# Fitting a minibinder to a DUF4166 protein

The binder covers a largely hydrophobic surface on its target, a DUF4166 domain-containing protein from Steroidobacteraceae. A helix presents leucines, isoleucines and arginines, beside a leucine-rich loop, a tryptophan and a patch of methionine and valine. All structures and outcomes here are computed, not measured.

Target sequence: MSATSLYSKILGPAFERLAPALKSIHDARCAKRFVGRCDIRGGGLIARTIARLAGLPIAQTDVPIEVTVNTTDANEHWIRKFGSQRMQSRLTCRRQRVEERLGPLVLTFTLSADRERIVWSLYSARLALLPLPVTWLLECAATESVHDGRYGFDVSAAMRGVGLIVHYKGWLVEHHG

Starting binder, 78 residues: MPKYTKEEVNSLKKEGKKAFEKFKKKYPDDEVTAMDFLVDLPDDDGNNLLALLVFIIVKDKNGKRKGDPKQFLIVKKR

Structure prediction before any mutation:
Amino acid sequence: MSATSLYSKILGPAFERLAPALKSIHDARCAKRFVGRCDIRGGGLIARTIARLAGLPIAQTDVPIEVTVNTTDANEHWIRKFGSQRMQSRLTCRRQRVEERLGPLVLTFTLSADRERIVWSLYSARLALLPLPVTWLLECAATESVHDGRYGFDVSAAMRGVGLIVHYKGWLVEHHG
Amino acid sequence: MPKYTKEEVNSLKKEGKKAFEKFKKKYPDDEVTAMDFLVDLPDDDGNNLLALLVFIIVKDKNGKRKGDPKQFLIVKKR
């Protein structure tokens, strides 16, 4: 009995055409660990408060990042450590989209991919404990990419009336421990 | 030690309500609603800030949102 990867379920044949570094991080296997470097930008005090509420990292340049990805049947649990700051989220498949549970939010993204890029486009967002849609408030985007054989990420979130909440960008390589 | 007392929370909530009511008076013909959140904000100096984050949404009589949400932050040093 083999596990079905989350991204295989969502992307179908396009998953098989992904460059090795993109395919590897989303492979349906047991836990994998990745390490790299990251820059994190944020906004002012209100934006920092929102980031803390959402469990997002606060601004810091050139920090070590460690990511553990626990993959089960069509689910991924991500633990990201940005220096001493910790962020975690859970990814599942819902109607051919990624559903991400992150702090008080449940977000759904449409994925589009080619060989060297996976682009996340926000489809919907709501508060986890209330049936209250908040999609209209948020501008969220993420790109996973490959540059020179290395996995790269570029993630941003902004909120209407506030501006940038977080923008983190960096790279990862698999850690075989 | 507790992170914050019931009195600190009530004081912040009271200040938040005052600010909301003042804002609401600018929109007498509109539906004005608010949400608030308590957040701990440790700073680099080791001080604890207790923050009340308030979001205000304005809708016209037809239920259409007017502009971006307004937000403000009320903080207390401990």

Three binder strands and their loops lie across this surface. Target residues are always marked as such; all others are the binder's. Each variant is made from the running best, and its substitutions carry forward only if predicted binding improves.

## The outer strands and a connecting loop

Val39 rests against target Thr49, Arg52 and Leu53. Does changing valine 39 to glutamine make a better binder?

Prediction: No, the two are on par. Glutamine keeps all three contacts, probably through its carbon stem.

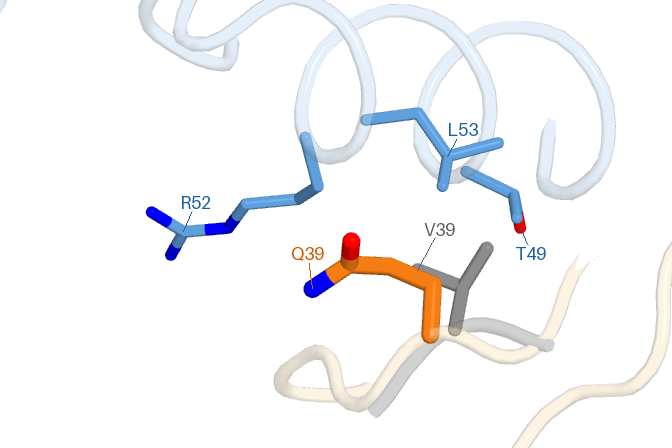
Valine 39 (gray) to glutamine (orange), with target Thr49, Arg52 and Leu53 (blue). Each close-up shows one of several predicted models, with close polar atoms joined by dashes; the text counts only contacts that most of the models share.

Leu73, on the third strand, meets target Leu45, Ile46 and Thr49. Would changing leucine 73 to glutamate weaken binding?

Prediction: Yes, greatly. No reliable bound arrangement emerges, likely because burying a charge against this mostly nonpolar patch is costly.

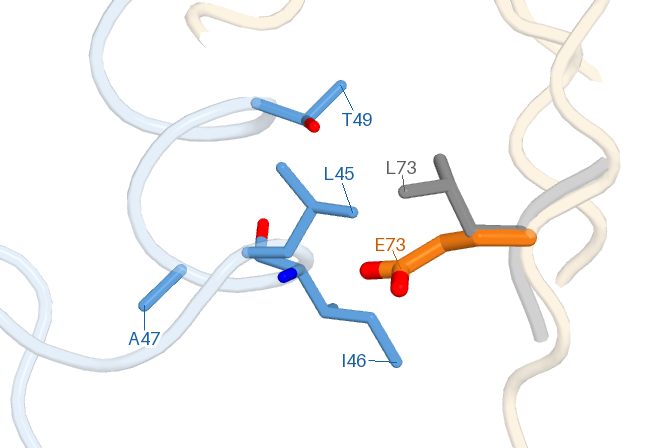
Leucine 73 to glutamate, overlaid on the earlier pose, with target Leu45, Ile46 and Thr49.

Nearby, Gln71 touches target Ile46 and Val162. Is the glutamine 71 to isoleucine variant predicted to bind better?

Prediction: Yes, and it becomes the running best. Ile71 contacts only target Val162, suggesting that a good hydrophobic match matters more than reach.

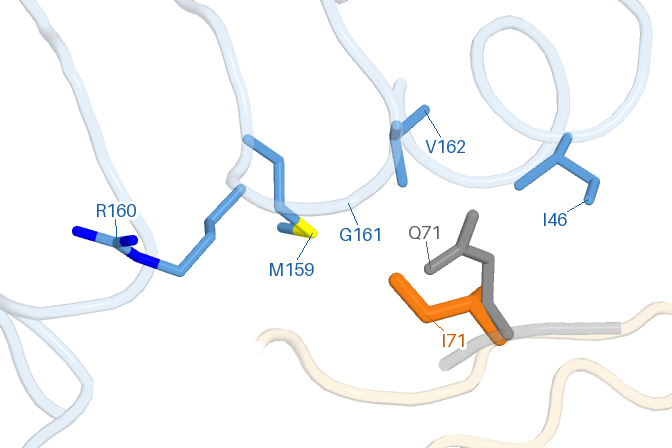
Glutamine 71 to isoleucine, with target Ile46 and Val162.

Asp44, in a loop, grazes target Arg48. Is the aspartate 44 to glutamine version an improvement?

Prediction: No, it is a far poorer binder. Gln44 finds no lasting partner, and Phe55 loses target Ile50. The negative charge may attract the arginine even without close contact.

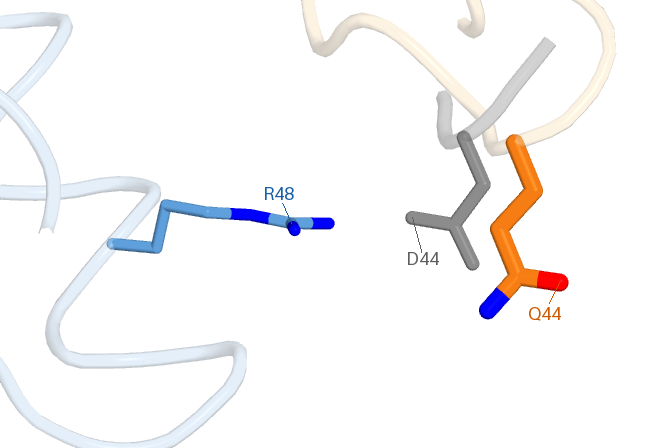
Aspartate 44 to glutamine, with target Arg48.

Phe37, on the first strand, leans on target Leu53. Would the phenylalanine 37 to leucine variant bind less well?

Prediction: Yes, less well. Leu37 only brushes that partner, Met35 loses target Leu132, and Val39 and Leu41 lose target Arg52. The ring's bulk may seat the whole strand.

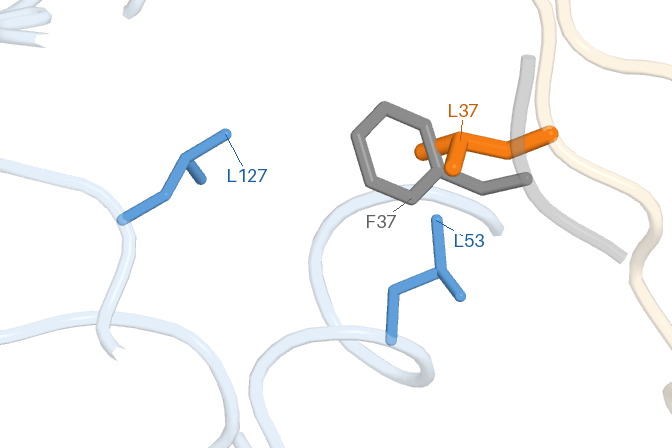
Phenylalanine 37 to leucine, with target Leu53 and Leu127.

Met35 reaches target Leu132 in the leucine-rich loop. Is changing methionine 35 to glutamine predicted to help?

Prediction: No, binding is comparable. Gln35 merely skims target Leu130, so the original contact seems dispensable.

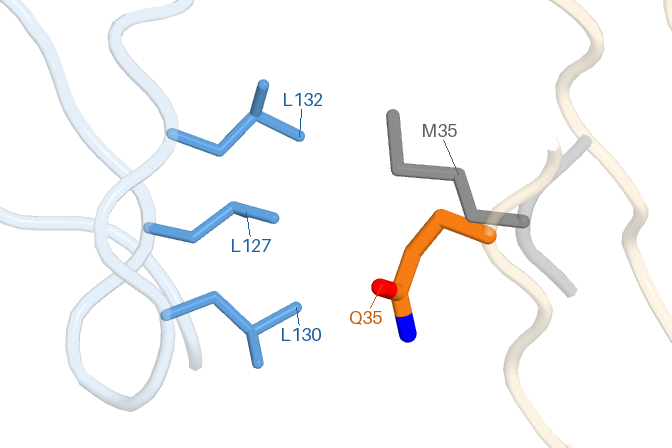
Methionine 35 to glutamine, with target Leu127, Leu130 and Leu132.

## Around the target's tryptophan and methionine

Ile57, on the second strand, sits against target Trp136. Does changing isoleucine 57 to phenylalanine give a better binder?

Prediction: Yes, and this is the new running best. Phe57 keeps the same partner, plausibly offering it a broader, aromatic face. Elsewhere, Leu73 picks up target Ile46 while Met35 loses target Leu132.

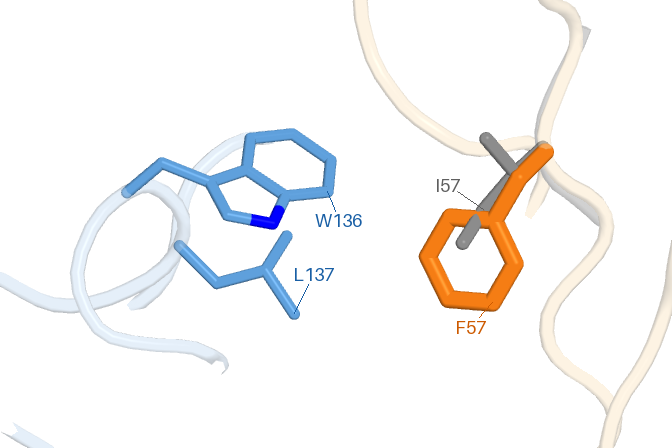
Isoleucine 57 to phenylalanine, with target Trp136 and Leu137.

Phe55 lies against target Met159. Would changing phenylalanine 55 to isoleucine weaken binding?

Prediction: Yes, it binds less well. Ile55 hardly reaches the methionine, binder Leu53 loses target Thr49, and Leu73 loses target Ile46. The shorter side chain probably leaves a gap.

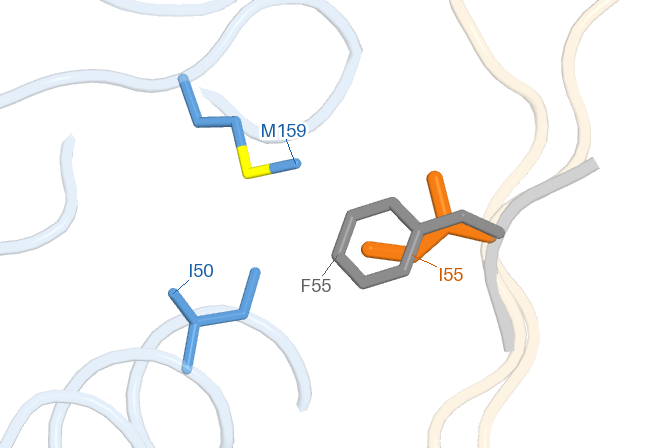
Phenylalanine 55 to isoleucine, with target Ile50 and Met159.

From a loop, Arg65 also contacts target Trp136. Is the arginine 65 to proline variant predicted to be better?

Prediction: No, comparable. Proline makes only glancing contact with the tryptophan, suggesting the arginine contributes little.

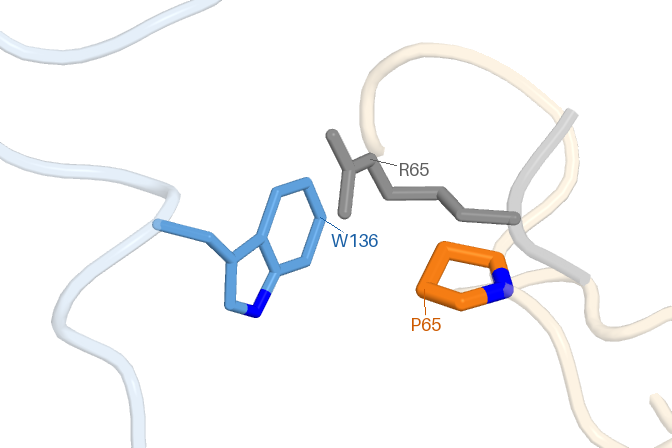
Arginine 65 to proline, with target Trp136.

Leu41 touches target Thr49 and Arg52, Asp68 forms a salt bridge with target Arg160 and touches target Gly161, and Ile71 meets target Val162. Does combining leucine 41 to alanine, aspartate 68 to glutamate and isoleucine 71 to lysine improve the binder?

Prediction: No, it is much poorer. Ala41 keeps only target Thr49, Glu68 loses the salt bridge, and Asp40 loses its backbone hydrogen bond to target Arg52. New hydrogen bonds, from Lys71 to the backbone of target Arg160 and from Pro42's backbone to target Arg48, do not compensate. A charge against target Val162 may be costly, but no substitution can be singled out.

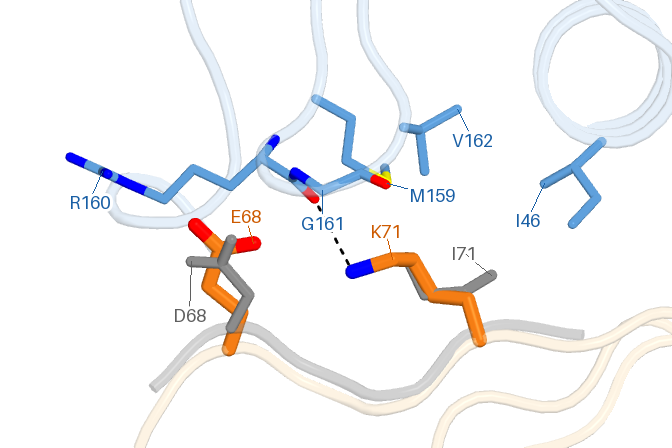
Isoleucine 71 to lysine and aspartate 68 to glutamate, with target Arg160, Gly161 and Val162.

Return to Phe55 and its partner, target Met159. Would the phenylalanine 55 to tyrosine variant bind less well?

Prediction: Yes, far less well, with no dependable placement on the target. Tyrosine adds only a hydroxyl, which may find neither room nor a hydrogen-bond partner here.

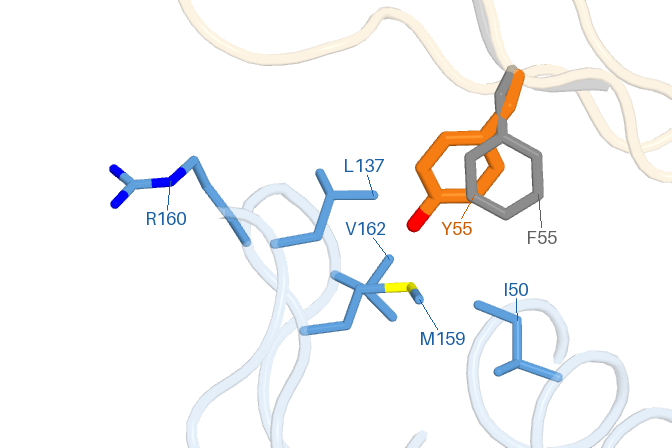
Phenylalanine 55 to tyrosine, with target Ile50, Leu137, Met159 and Val162.

Asp40's backbone hydrogen-bonds to target Arg52, Phe57 meets target Trp136, and Pro69 touches target Trp136 and Leu137. Are aspartate 40 to serine, phenylalanine 57 to tryptophan and proline 69 to arginine together predicted to help?

Prediction: No, the variant is far worse. No convincing complex forms, so contacts cannot explain why. Crowding around the target's tryptophan is one possibility.

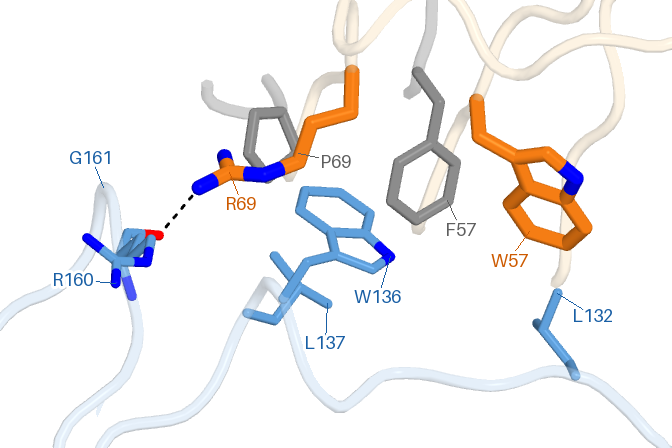
Proline 69 to arginine and phenylalanine 57 to tryptophan, with target Trp136, Leu137 and Arg160.

## Across the target's loops and helix

Met35 now touches target Leu127, while Asp40 has its backbone bond to target Arg52 and Asp68 its salt bridge with target Arg160. Do methionine 35 to valine, aspartate 40 to glutamate and aspartate 68 to phenylalanine together make a better binder?

Prediction: Yes, and all three carry forward. Val35 nestles against target Leu129 and Leu130, Glu40 just grazes target Arg52, and Phe68 lies against target Arg160 without a salt bridge. Leu41 and Pro42 leave target Arg52, while target Arg48 gains contact with Leu41 and a salt bridge with Asp44. Phe57 adds target Leu130. The new contacts seemingly outweigh those lost, though the credit cannot be divided among the substitutions.

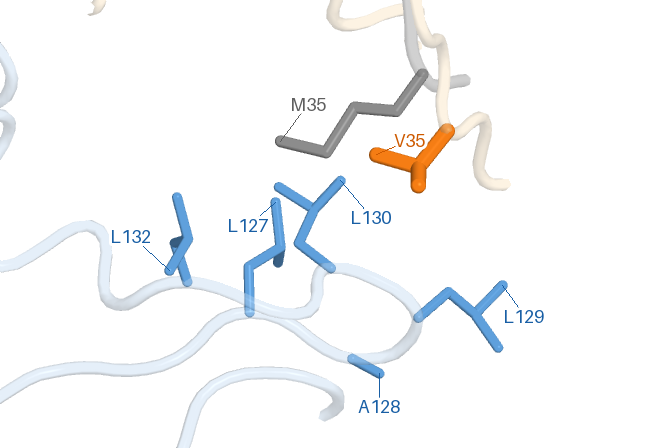
Methionine 35 to valine, with target Leu127, Leu129 and Leu130.

Leu52, on the second strand, has no consistent contact with the target. Would changing leucine 52 to valine weaken binding?

Prediction: Yes, it binds less well. Val52 has no partner either, yet Phe57 loses target Trp136 and Ile71 loses target Val162, while Leu41 gains target Arg52 and Phe55 gains target Ile50. The effect looks indirect, perhaps acting through the binder's own packing.

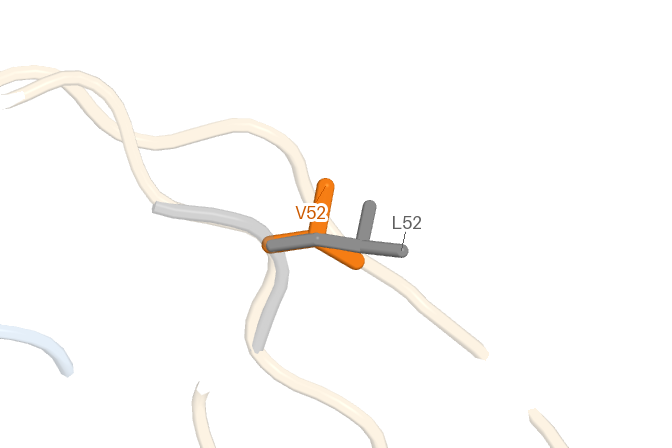
Leucine 52 to valine, with no target residue close enough to draw.

Val39 still meets target Thr49, Arg52 and Leu53. Is the valine 39 to lysine variant predicted to bind better?

Prediction: No, far worse. Lys39 loses target Thr49, and contacts rearrange widely, with Val35 leaving target Leu129 and Ile71 leaving target Val162. Since neutral glutamine is tolerated in the starting design, positive charge beside target Arg52 is a likely cause.

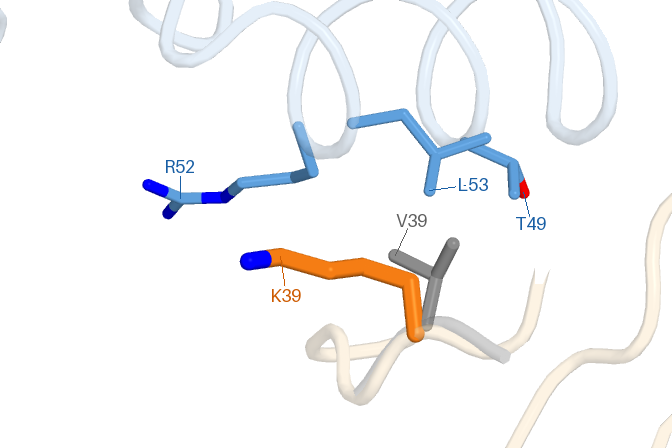
Valine 39 to lysine, with target Thr49, Arg52 and Leu53.

Val35 touches target Leu129 and Leu130, Asp44 pairs with target Arg48, and Leu73 covers target Leu45, Ile46 and Thr49. Is a version with valine 35 to isoleucine, aspartate 44 to tyrosine and leucine 73 to tryptophan an improvement?

Prediction: No, it is much poorer and has no well-defined bound position. Lost charge pairing or excess bulk against the helix could each contribute.

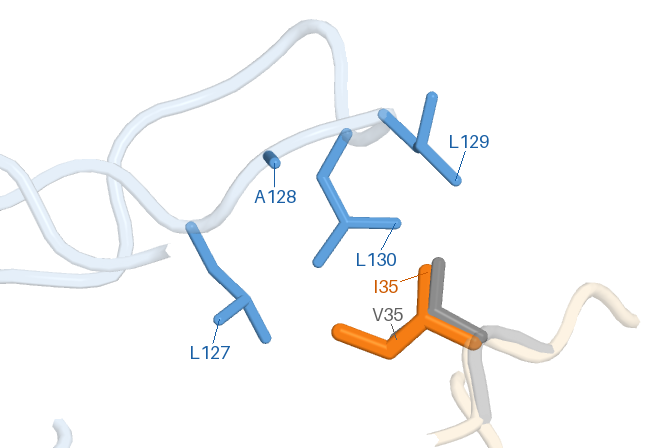
Valine 35 to isoleucine, overlaid on the earlier pose, with target Leu129 and Leu130.

## The whole interface

The best design overall: MPKYTKEEVNSLKKEGKKAFEKFKKKYPDDEVTAVDFLVELPDDDGNNLLALLVFIFVKDKNGKRKGFPKIFLIVKKR

It carries Val35, Glu40, Phe57, Phe68 and Ile71. Its interface is confidently modelled, and it is predicted to bind far better than the start.

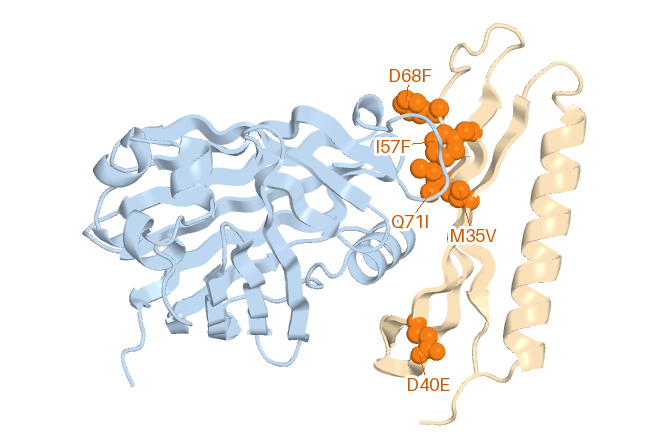
The final complex, with the target pale blue, the binder pale orange and the changed side chains as orange spheres.

The predictions favor a closely fitted hydrophobic face: Phe37 on target Leu53, Phe55 on target Met159 and Phe57 on target Trp136, supported by aliphatic Ile71 on target Val162 and Leu73 on the helix. They also favor a negative charge at 44, near target Arg48, and keeping Leu52 despite its lack of contact. Val35, Glu40 and Phe68 are supported only as a set, and positions 35 and 65 tolerate some variety.

They argue against smaller side chains at 37, 52 and 55, a hydroxyl on the ring at 55, positive charge at 39 and negative charge at 73.